Scientist: How does an antibody grip a surface where acidic side chains, which are costly to strip of water, lie among exposed leucines and backbone groups? That is the problem at this site on a type II toxin-antitoxin system RelE/ParE family toxin from Actinomycetes.

The target is: MTDAWTWEYNPDAEHVIAGFPPTVILEVERLADQLAILGRDAVHAGRGPLHGGGLRTLDLYGGRGFLNFIVAEHLRLVLIVRVTWMD

The starting antibody Fv, numbered sequentially along each chain, is: VH: QVQLVQSGAEVKKPGASVKVSCKASGYDIIQFYMHWVRQAPGQGLEWMGRINPFTGYTKYAPRLQDRVTMTRDTSTSTVYMELSSLRSEDTAVYYCARSFHNKNDFDYWGQGTTVTVSS VL: DVVMTQSPLSLPVTLGQPASISCKSSQSPVGGGGRSRFNWFQQRPGQSPRRLIYEATKRDSGVPDRFSGSGSGTDFTLKISRVEAEDVGVYYCMQYFPDIATFGQGTRLEIK

In silico complex, binder last:
């Protein structure tokens, strides 16, 4: 068994990304893929508590939106919990 | 050793319900989704849905959403699938299978549970 | 609902010859990041299914290199370059984008 990480929408895609433009969803999933590649180090990615962990934020398209994520280390899992799109 | 052991065969009448169990051993069940897949005699595979055993959150196939319920009991490492309002076309072998979250790798399967709905 | 259509449904092949199985999806299973949420499974007689190909083109661990997957958009193909006796079974495509999984009907590969 590997130490591979993955990501998913929490609770599911319907609740997190329904109704957003396809280009927004593409960027969210591109960033989520990168977070999963970081694995445990994703606890320090983006903006959030100084010590790491907690609810964290990445900008979408230079600040026209954000995604919020949580790193569940014990599950080797990045949870994408909310997307905000301003345009 | 990872193992998924399902409850025994069931014979039901139309309109009844059936509840199949899948007991996991050899791993921590919160680390993996549990899926249910059925196979009618001579037919292909049909995905029924999945449960996240950590949160209890479920996602069901739209065709079955009104009749299927999946639950878990983490203290016994067991997941359950209940199908209500049974019809003759629900006659099938029902499998549990795990996946590493949304990877859908289905690396271990239960032995299958035959449910027969006689009309 | 997404419909997955496999062809052929029955595929008799002579040992050592190539085999090709098509799967068409009614909606594209390509998600964010450009990844195909699309797998191929093999079910040998009397056994549970086994994943062969993930993300449309990538072989799973332990899968012989005679198996290959290709395709994009809505059209996907599984090829076996030289069929061996152990390849007898039913092959299923599966999509899972975004959260709902759907299997194809299956293609039964047999040795003639």
């Amino acid at each position: 068994m590997t130490d591979a990480w993955t990501w998913e929408y929490n609770p599911d895609a319907e609740h997190v990304i329904a109704g957003f433009p396809p280009t927004v969803i593409l960027e969210v999933e591109r960033l989520a893929d990168q977070l999963a590649i970081l694995g445990r180090d994703a606890v320090h990615a983006g903006r959030g508590p100084l010590h790491g962990g907690g609810l964290r934020t990445l900008d979408l398209y230079g600040g026209r939106g954000f995604l919020n994520f949580i790193v569940a280390e014990h599950l080797r899992l990045v949870l994408i919990v909310r997307v905000t799109w301003m345009d | 050793q990872v193992q998924l052991v399902q409850s025994g065969a069931e014979v039901k009448k139309p309109g009844a319900s059936v509840k199949v169990s899948c007991k996991a051993s050899g791993y921590d069940i919160i680390q993996f989704y549990m899926h249910w897949v059925r196979q009618a005699p001579g037919q292909g595979l049909e995905w029924m849905g999945r449960i996240n055993p950590f949160t209890g959150y479920t996602k069901y196939a739209p065709r079955l959403q009104d009749r299927v319920t999946m639950t878990r009991d983490t203290s016994t490492s067991t997941v359950y699938m209940e199908l209500s309002s049974l019809r003759s076309e629900d006659t099938a072998v029902y499998y549990c299978a795990r996946s590493f979250h949304n990877k859908n790798d289905f690396d271990y399967w239960g032995q299958g549970t035959t449910v027969t709905v006689s009309s | 609902d997404v419909v997955m259509t496999q062809s052929p449904l029955s595929l008799p092949v002579t040992l050592g010859q190539p085999a090709s199985i098509s799967c068409k999806s009614s909606q594209s299973p390509v998600g964010g990041g450009g990844r195909s949420r699309f797998n191929w499974f093999q079910q040998r007689p009397g056994q549970s299914p086994r994943r062969l190909i993930y993300e449309a083109t990538k072989r799973d661990s332990g899968v012989p290199d005679r198996f290959s997957g290709s395709g994009s958009g809505t059209d996907f193909t599984l090829k076996i370059s030289r069929v061996e006796a152990e390849d007898v079974g039913v092959y299923y495509c599966m999509q899972y984008f975004p959260d709902i999984a759907t299997f194809g009907q299956g293609t039964r590969l047999e040795i003639k």

Colleague: All the structures and outcomes here are computed predictions, judged at the interface, rather than measurements.

Scientist: Take heavy-chain tyrosine 57 to arginine and asparagine 102 to leucine, with light-chain glycine 32 to alanine.

Colleague: The tyrosine lies against target Pro11 and hydrogen-bonds to Asp12, the asparagine bonds to target Trp7's backbone, and the glycine's backbone bonds to target Glu29. The mutant ranks far lower than the start. No reliable pose emerges, so the cause is unclear.

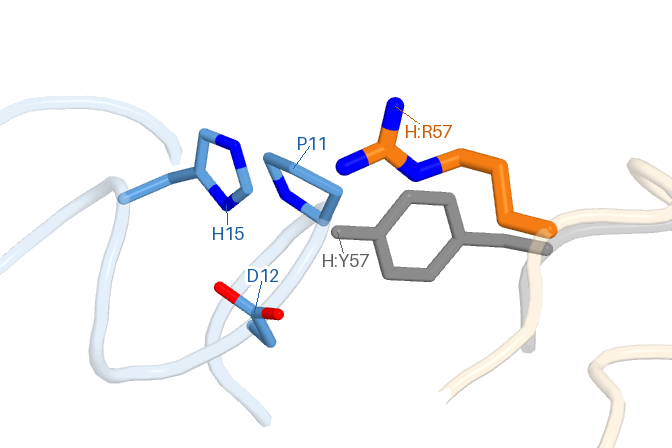
Heavy-chain tyrosine 57 to arginine is overlaid on the earlier pose, with the old side chain gray, the new orange, and target Pro11, Asp12 and His15 blue. Each close-up shows one of several predicted models, with close polar atoms joined by dashes; the text counts only contacts that most of the models share.

Scientist: What about heavy-chain phenylalanine 100 to tryptophan, with light-chain glycine 32 to tyrosine and aspartate 99 to arginine?

Colleague: The phenylalanine touches target Ala4, Thr6 and Arg76, the glycine bonds to target Glu29, and the aspartate bonds to target Ala13's backbone beside acidic Asp12. This ranks far lower, without a dependable pose. The combined bulk may be hard to accommodate.

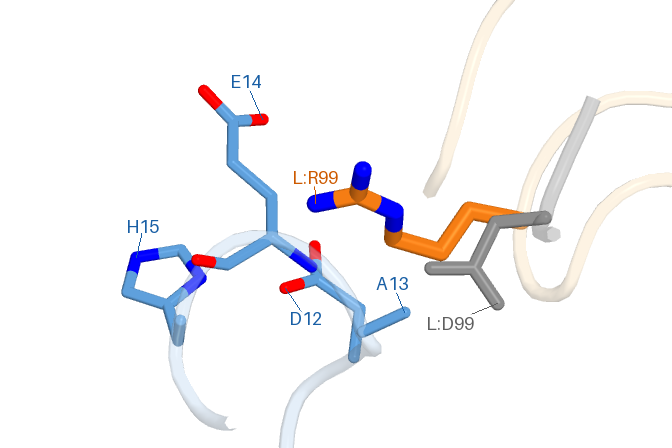
Light-chain aspartate 99 to arginine is overlaid on the earlier pose near target Asp12, Ala13 and Glu14.

Scientist: And heavy-chain glutamine 31 to arginine and asparagine 102 to leucine, with light-chain glycine 31 to aspartate?

Colleague: The glutamine and asparagine bond to the target backbone at His74 and Trp7 respectively, while the glycine grazes target Leu26 and Glu29. The ranking is much lower, and the placement too uncertain to explain why.

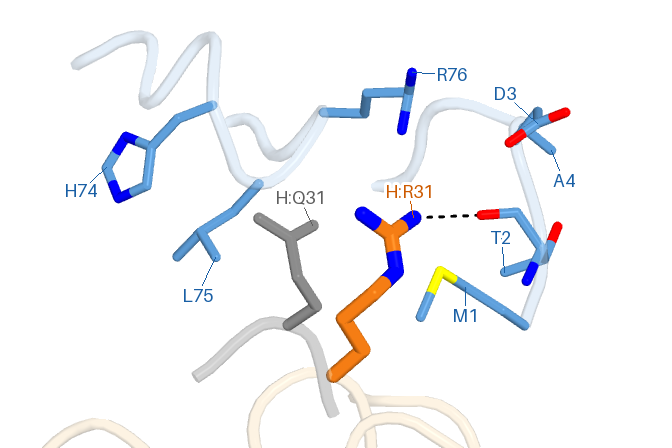
Heavy-chain glutamine 31 to arginine appears with target Asp3, His74 and Arg76.

Scientist: Heavy-chain phenylalanine 32 to tyrosine and lysine 103 to isoleucine?

Colleague: The phenylalanine has no steady target partner, and the lysine only brushes target Thr6. The pair ranks far lower and yields no trustworthy pose, which such faint contacts don't explain.

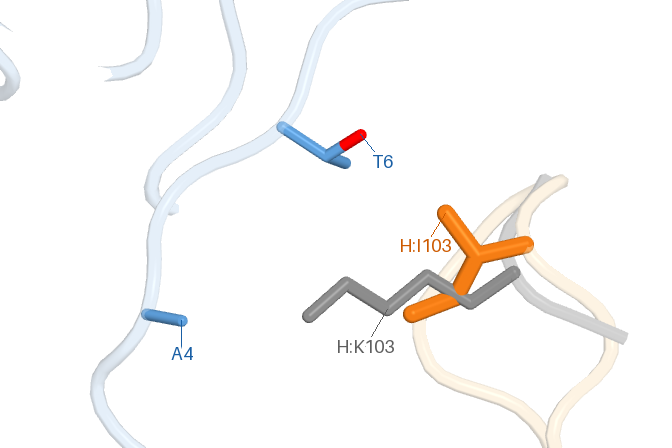
Heavy-chain lysine 103 to isoleucine appears beside target Ala4 and Thr6.

Scientist: Suppose heavy-chain phenylalanine 32 to tyrosine comes with lysine 59 to histidine and histidine 101 to isoleucine.

Colleague: The lysine forms salt bridges with target Asp12 and Glu14. The histidine touches target Thr6 and Leu77 and bonds to Leu75's backbone. This ranks far lower, leaving the start as the best design so far. The pose is uncertain, but losing positive charge beside those acids could contribute.

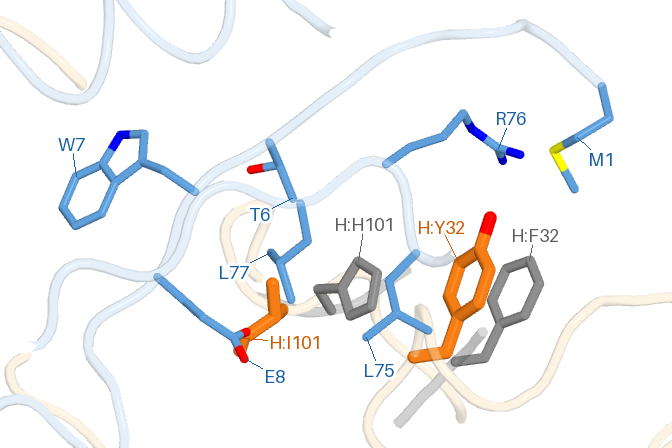
Heavy-chain histidine 101 to isoleucine and phenylalanine 32 to tyrosine are overlaid on the earlier pose with target Thr6, Leu75 and Leu77.

Scientist: What of heavy-chain asparagine 52 to lysine, phenylalanine 54 to tyrosine and phenylalanine 100 to arginine?

Colleague: In CDR-H2, the asparagine just reaches target Glu8 and Phe54 rests on target Leu75. In CDR-H3, Phe100 touches target Ala4, Thr6 and Arg76. The mutant ranks higher and becomes the best design so far.

Heavy-chain Lys52 forms a salt bridge with target Glu8 and bonds to the backbone of Tyr9 and Pro11. Heavy-chain Tyr54 also bonds to that glutamate while covering target Leu75 and Leu77, and heavy-chain Arg100 bonds to target Ala4's backbone. Better pairing of the carboxylate plausibly outweighs the hydrogen bonds lost by heavy-chain His101 and light-chain Gly32, though no substitution is isolated.

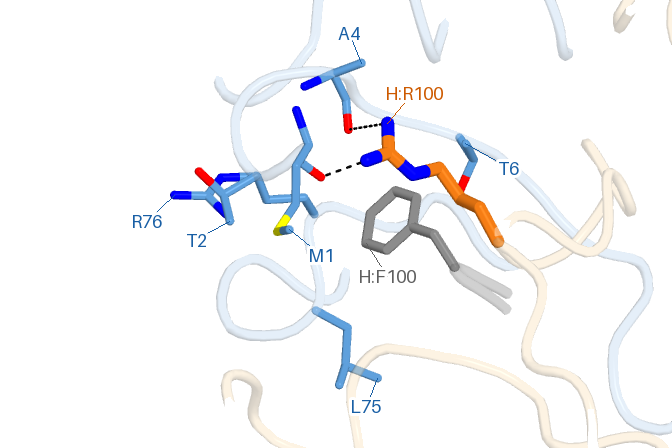
Heavy-chain phenylalanine 100 to arginine appears with target Ala4, Thr6 and Arg76.

Scientist: From there, heavy-chain isoleucine 30 to leucine and glutamine 31 to arginine?

Colleague: In CDR-H1, the isoleucine rests on target Leu75 and the glutamine bonds to target His74's backbone. This ranks higher, and both substitutions carry forward. The leucine only skims target Leu75, but the arginine lies along target Leu75 and Arg76 and gives Asp3 a salt bridge and a backbone hydrogen bond. That pairing may offset having the target's arginine close by.

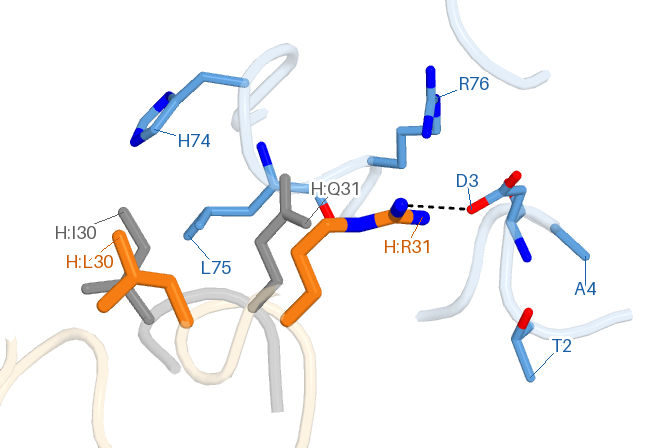
Heavy-chain glutamine 31 to arginine and isoleucine 30 to leucine appear with target Asp3, Leu75 and Arg76.

Scientist: Heavy-chain phenylalanine 32 to serine and tyrosine 57 to histidine, with light-chain proline 98 to isoleucine?

Colleague: The phenylalanine now touches target Thr2, the tyrosine target Pro11 and Asp12, and the proline target Ala13. The result ranks far lower. The isoleucine spreads onto target Glu14 and Ile17, but the pose shifts, and target Asp12 loses both the tyrosine's hydrogen bond and its bridge to heavy-chain Lys59. Those losses probably cost more than the packing returns.

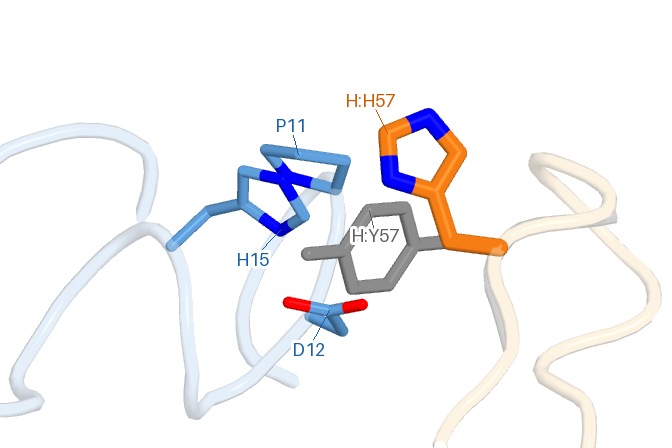
Heavy-chain tyrosine 57 to histidine appears near target Pro11 and Asp12, with the old binder overlaid on the new pose.

Scientist: Consider heavy-chain phenylalanine 32 to histidine, with light-chain valine 30 to lysine and aspartate 99 to serine.

Colleague: The phenylalanine meets target Thr2, and the valine target Pro22 and Ile25. The aspartate bonds to the target backbone at Ala13 and Glu14, amid like charges. This ranks much lower. The serine bonds to target Glu14, but the binder shifts and heavy-chain Tyr54 loses its bond to target Glu8. That loss and the thinner packing on the helix may outweigh any relief of repulsion.

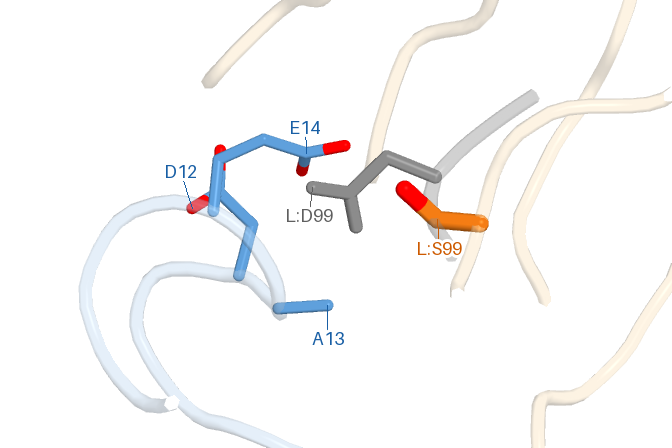
Light-chain aspartate 99 to serine appears with target Asp12, Ala13 and Glu14.

Scientist: Heavy-chain phenylalanine 32 to tyrosine and histidine 101 to arginine, with light-chain valine 30 to leucine?

Colleague: The phenylalanine touches target Thr2, the histidine target Thr6 and Leu77, and the valine target Pro22 and Ile25. The mutant ranks lower. The arginine adds hydrogen bonds to target Thr6 and Leu75's backbone, but the tyrosine and leucine make little contact, so lost packing may be responsible.

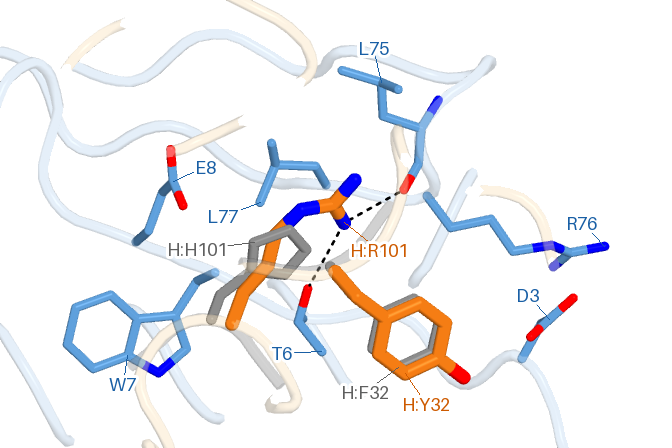
Heavy-chain histidine 101 to arginine and phenylalanine 32 to tyrosine appear with target Thr6, Leu75 and Leu77.

Scientist: And heavy-chain histidine 101 to arginine and asparagine 102 to arginine, with light-chain valine 30 to leucine?

Colleague: The histidine and valine sit as just described, and the asparagine leans on target Trp7. This combination ranks far lower. Both arginines reach target Glu8, while heavy-chain Lys52 loses its packing there and heavy-chain Lys59 its bridge to target Asp12. The added cations may compete for an acid that already has a partner.

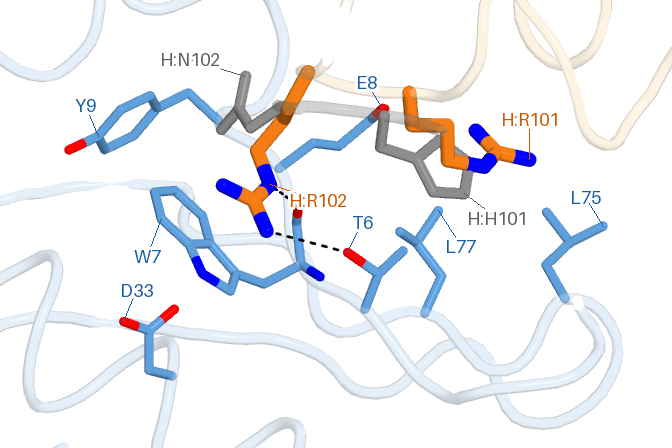
Heavy-chain histidine 101 to arginine and asparagine 102 to arginine appear with target Thr6, Trp7 and Glu8.

Scientist: Heavy-chain tyrosine 33 to asparagine, arginine 50 to lysine and lysine 52 to glutamate?

Colleague: The tyrosine and the original lysine both engage target Glu8, and the arginine grazes target Asp12. It ranks far lower, with no credible pose. Replacing a salt bridge with facing carboxylates is a likely contributor.

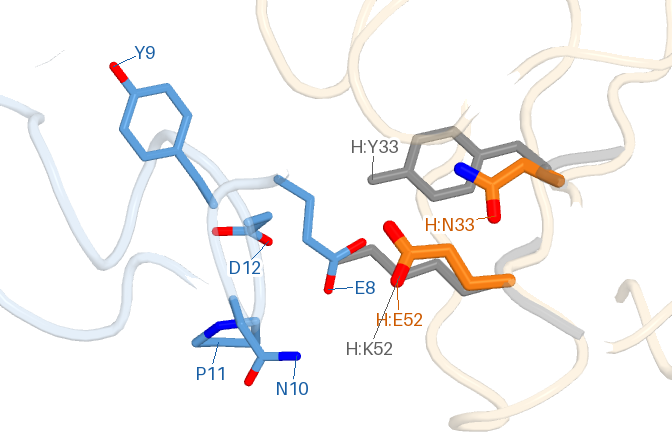
Heavy-chain lysine 52 to glutamate and tyrosine 33 to asparagine are overlaid on the earlier pose near target Glu8, Tyr9 and Pro11.

Scientist: How about heavy-chain tyrosine 54 to phenylalanine and arginine 98 to leucine?

Colleague: The tyrosine bonds to target Glu8 and covers Leu75 and Leu77, while the arginine brushes target Thr2. The pair ranks much lower. The phenylalanine keeps only target Leu75, the pose moves, and target Asp12 loses polar partners. The hydroxyl seems useful, though removing the arginine might also disturb CDR-H3.

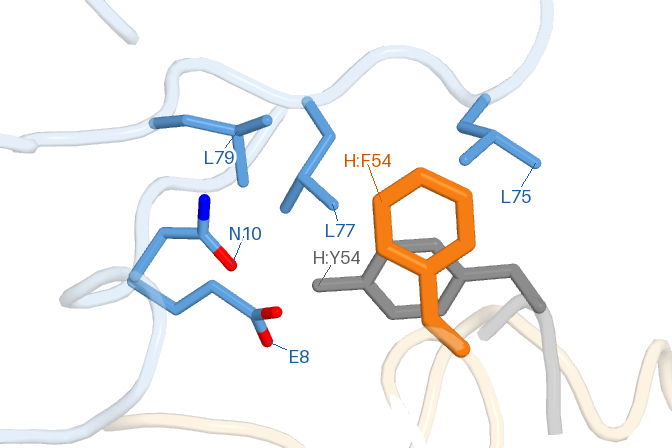
Heavy-chain tyrosine 54 to phenylalanine appears with target Glu8, Leu75 and Leu77.

Scientist: Heavy-chain arginine 31 to tyrosine, lysine 52 to arginine and asparagine 102 to phenylalanine?

Colleague: The original arginine bridges to target Asp3, the lysine to target Glu8, and the asparagine touches target Trp7. This ranks far lower. Without a reliable pose, lost charge pairing and crowding are only guesses.

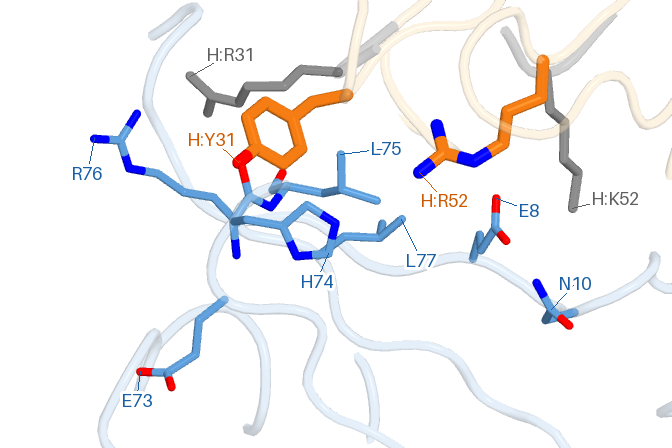
Heavy-chain arginine 31 to tyrosine and lysine 52 to arginine are overlaid on the earlier pose with target Glu8, Leu75 and Arg76.

Scientist: Take heavy-chain lysine 103 to isoleucine, with light-chain phenylalanine 97 to tyrosine and proline 98 to histidine.

Colleague: Only the proline has a steady contact, with target Ala13. The mutant ranks higher and is now the best design so far. The isoleucine rests on target Thr6. In CDR-L3, the tyrosine and histidine both hydrogen-bond to target Glu29, and the histidine lies against target Ala13 and Ile17. Light-chain Arg37 loses its bridge to that glutamate, while heavy-chain Arg31 and Arg100 gain bonds to the target backbone.

Polar rings probably suit an acid set beside nonpolar helical residues. The same isoleucine appeared in a much lower-ranking mutant, so its own contribution is unclear.

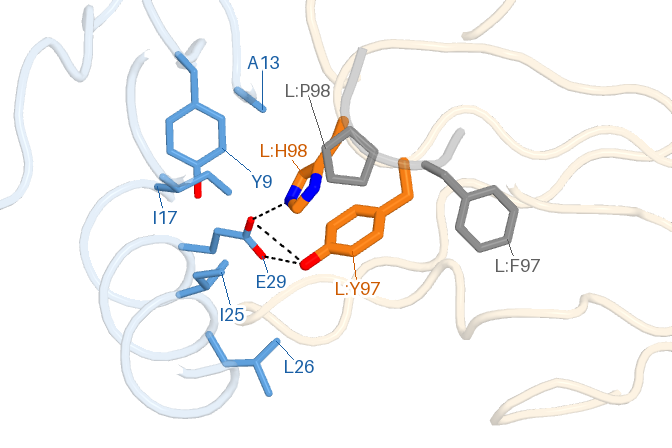
Light-chain proline 98 to histidine and phenylalanine 97 to tyrosine appear with target Ala13, Ile17 and Glu29.

Scientist: Heavy-chain phenylalanine 32 to tyrosine and isoleucine 103 to leucine, with light-chain glycine 32 to phenylalanine?

Colleague: The original phenylalanine has no steady partner here, the isoleucine touches target Thr6, and the glycine's backbone bonds to target Glu29. This ranks far lower. The leucine keeps target Thr6, but the light-chain backbone bond moves to target Asp33, and heavy-chain Arg31 and Lys59 lose contacts. A ring replacing glycine may alter how the binder sits.

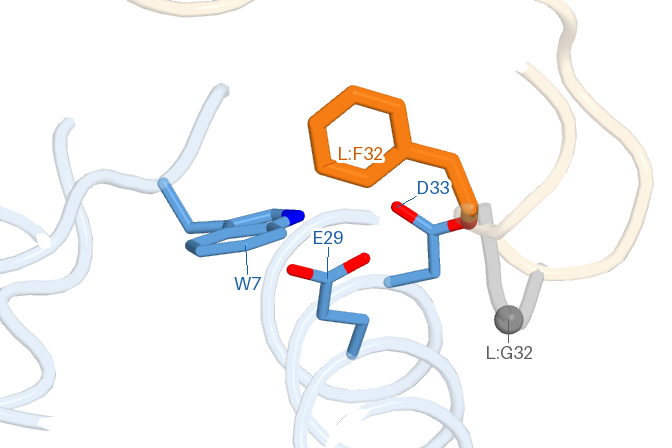
Light-chain glycine 32 to phenylalanine appears near target Glu29 and Asp33, with the old binder overlaid on the new pose.

Scientist: What about heavy-chain tyrosine 57 to histidine and lysine 59 to arginine, with light-chain histidine 98 to phenylalanine?

Colleague: The tyrosine bonds to target Asp12, the lysine bridges target Asp12 and Glu14, and the light-chain histidine bonds to target Glu29. The ranking is much lower. The replacements still pack, but of those polar links only the Glu14 bridge survives, and heavy-chain Arg31 loses its bridge to target Asp3. Packing apparently does not make up for them.

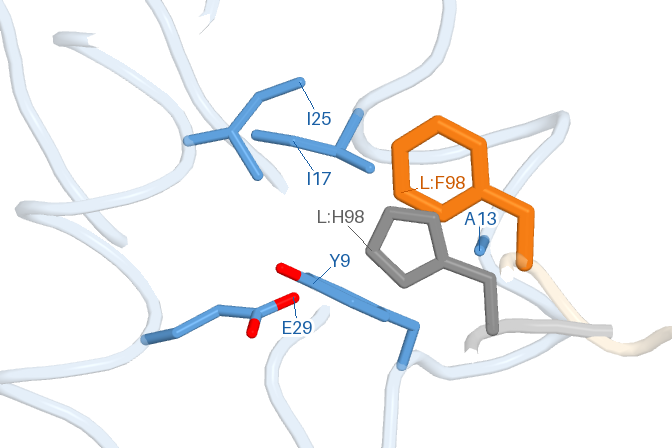
Light-chain histidine 98 to phenylalanine appears with target Ile17, Ile25 and Glu29.

Scientist: Heavy-chain tyrosine 57 to tryptophan and asparagine 102 to isoleucine, with light-chain glycine 32 to leucine?

Colleague: The tyrosine bonds to target Asp12, the asparagine to target Thr6 and Trp7's backbone, and the glycine to target Glu29. This ranks far lower and cannot be placed reliably. Larger, greasier side chains may fit these polar contacts poorly.

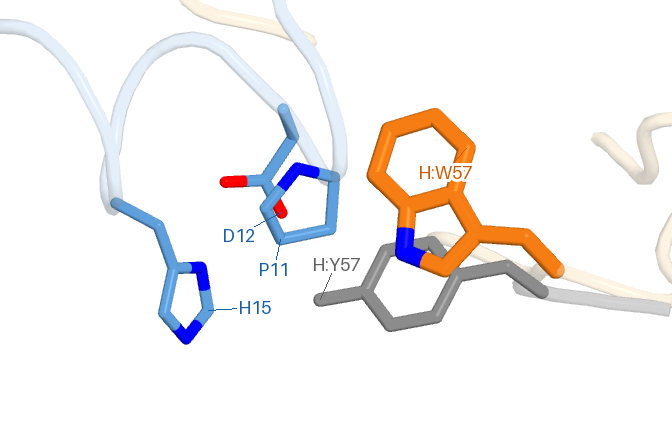
Heavy-chain tyrosine 57 to tryptophan is overlaid on the earlier pose near target Pro11, Asp12 and His15.

Scientist: Which design is best overall?

Colleague: The one with heavy-chain Leu30, Arg31, Lys52, Tyr54, Arg100 and Ile103, plus light-chain Tyr97 and His98. It ranks far higher than the start, with a confidently predicted interface.

Its sequence is: VH: QVQLVQSGAEVKKPGASVKVSCKASGYDILRFYMHWVRQAPGQGLEWMGRIKPYTGYTKYAPRLQDRVTMTRDTSTSTVYMELSSLRSEDTAVYYCARSRHNINDFDYWGQGTTVTVSS VL: DVVMTQSPLSLPVTLGQPASISCKSSQSPVGGGGRSRFNWFQQRPGQSPRRLIYEATKRDSGVPDRFSGSGSGTDFTLKISRVEAEDVGVYYCMQYYHDIATFGQGTRLEIK

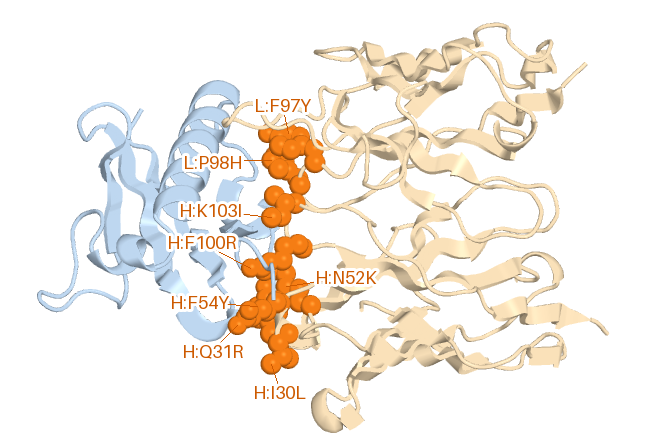
The whole complex shows the target in pale blue, the binder in pale orange, and side chains that differ from the start as orange spheres.

Scientist: So what does this target want from a binder?

Colleague: The predictions favor well-placed partners for its acids: heavy-chain Arg31 for target Asp3, heavy-chain Lys52, Tyr33 and Tyr54 for target Glu8, and heavy-chain Tyr57 and Lys59 for target Asp12, with that lysine also reaching Glu14. Polar rings at light-chain 97 and 98 suit target Glu29, and light-chain Arg35 pairs with target Asp33. Heavy-chain Arg100 and Asn102 and light-chain Asp99 bond to the target backbone, while heavy-chain Tyr54 and His101 cover exposed leucine surface.

They disfavor mutants that strip polar partners from target Asp12 or Glu29, put an acid or surplus arginines beside target Glu8, enlarge light-chain Gly32, or replace heavy-chain Phe32 or Asn102. Because the substitutions come in groups, these are inferences, but they point toward side chains that pack while supplying a hydrogen bond or a matching charge.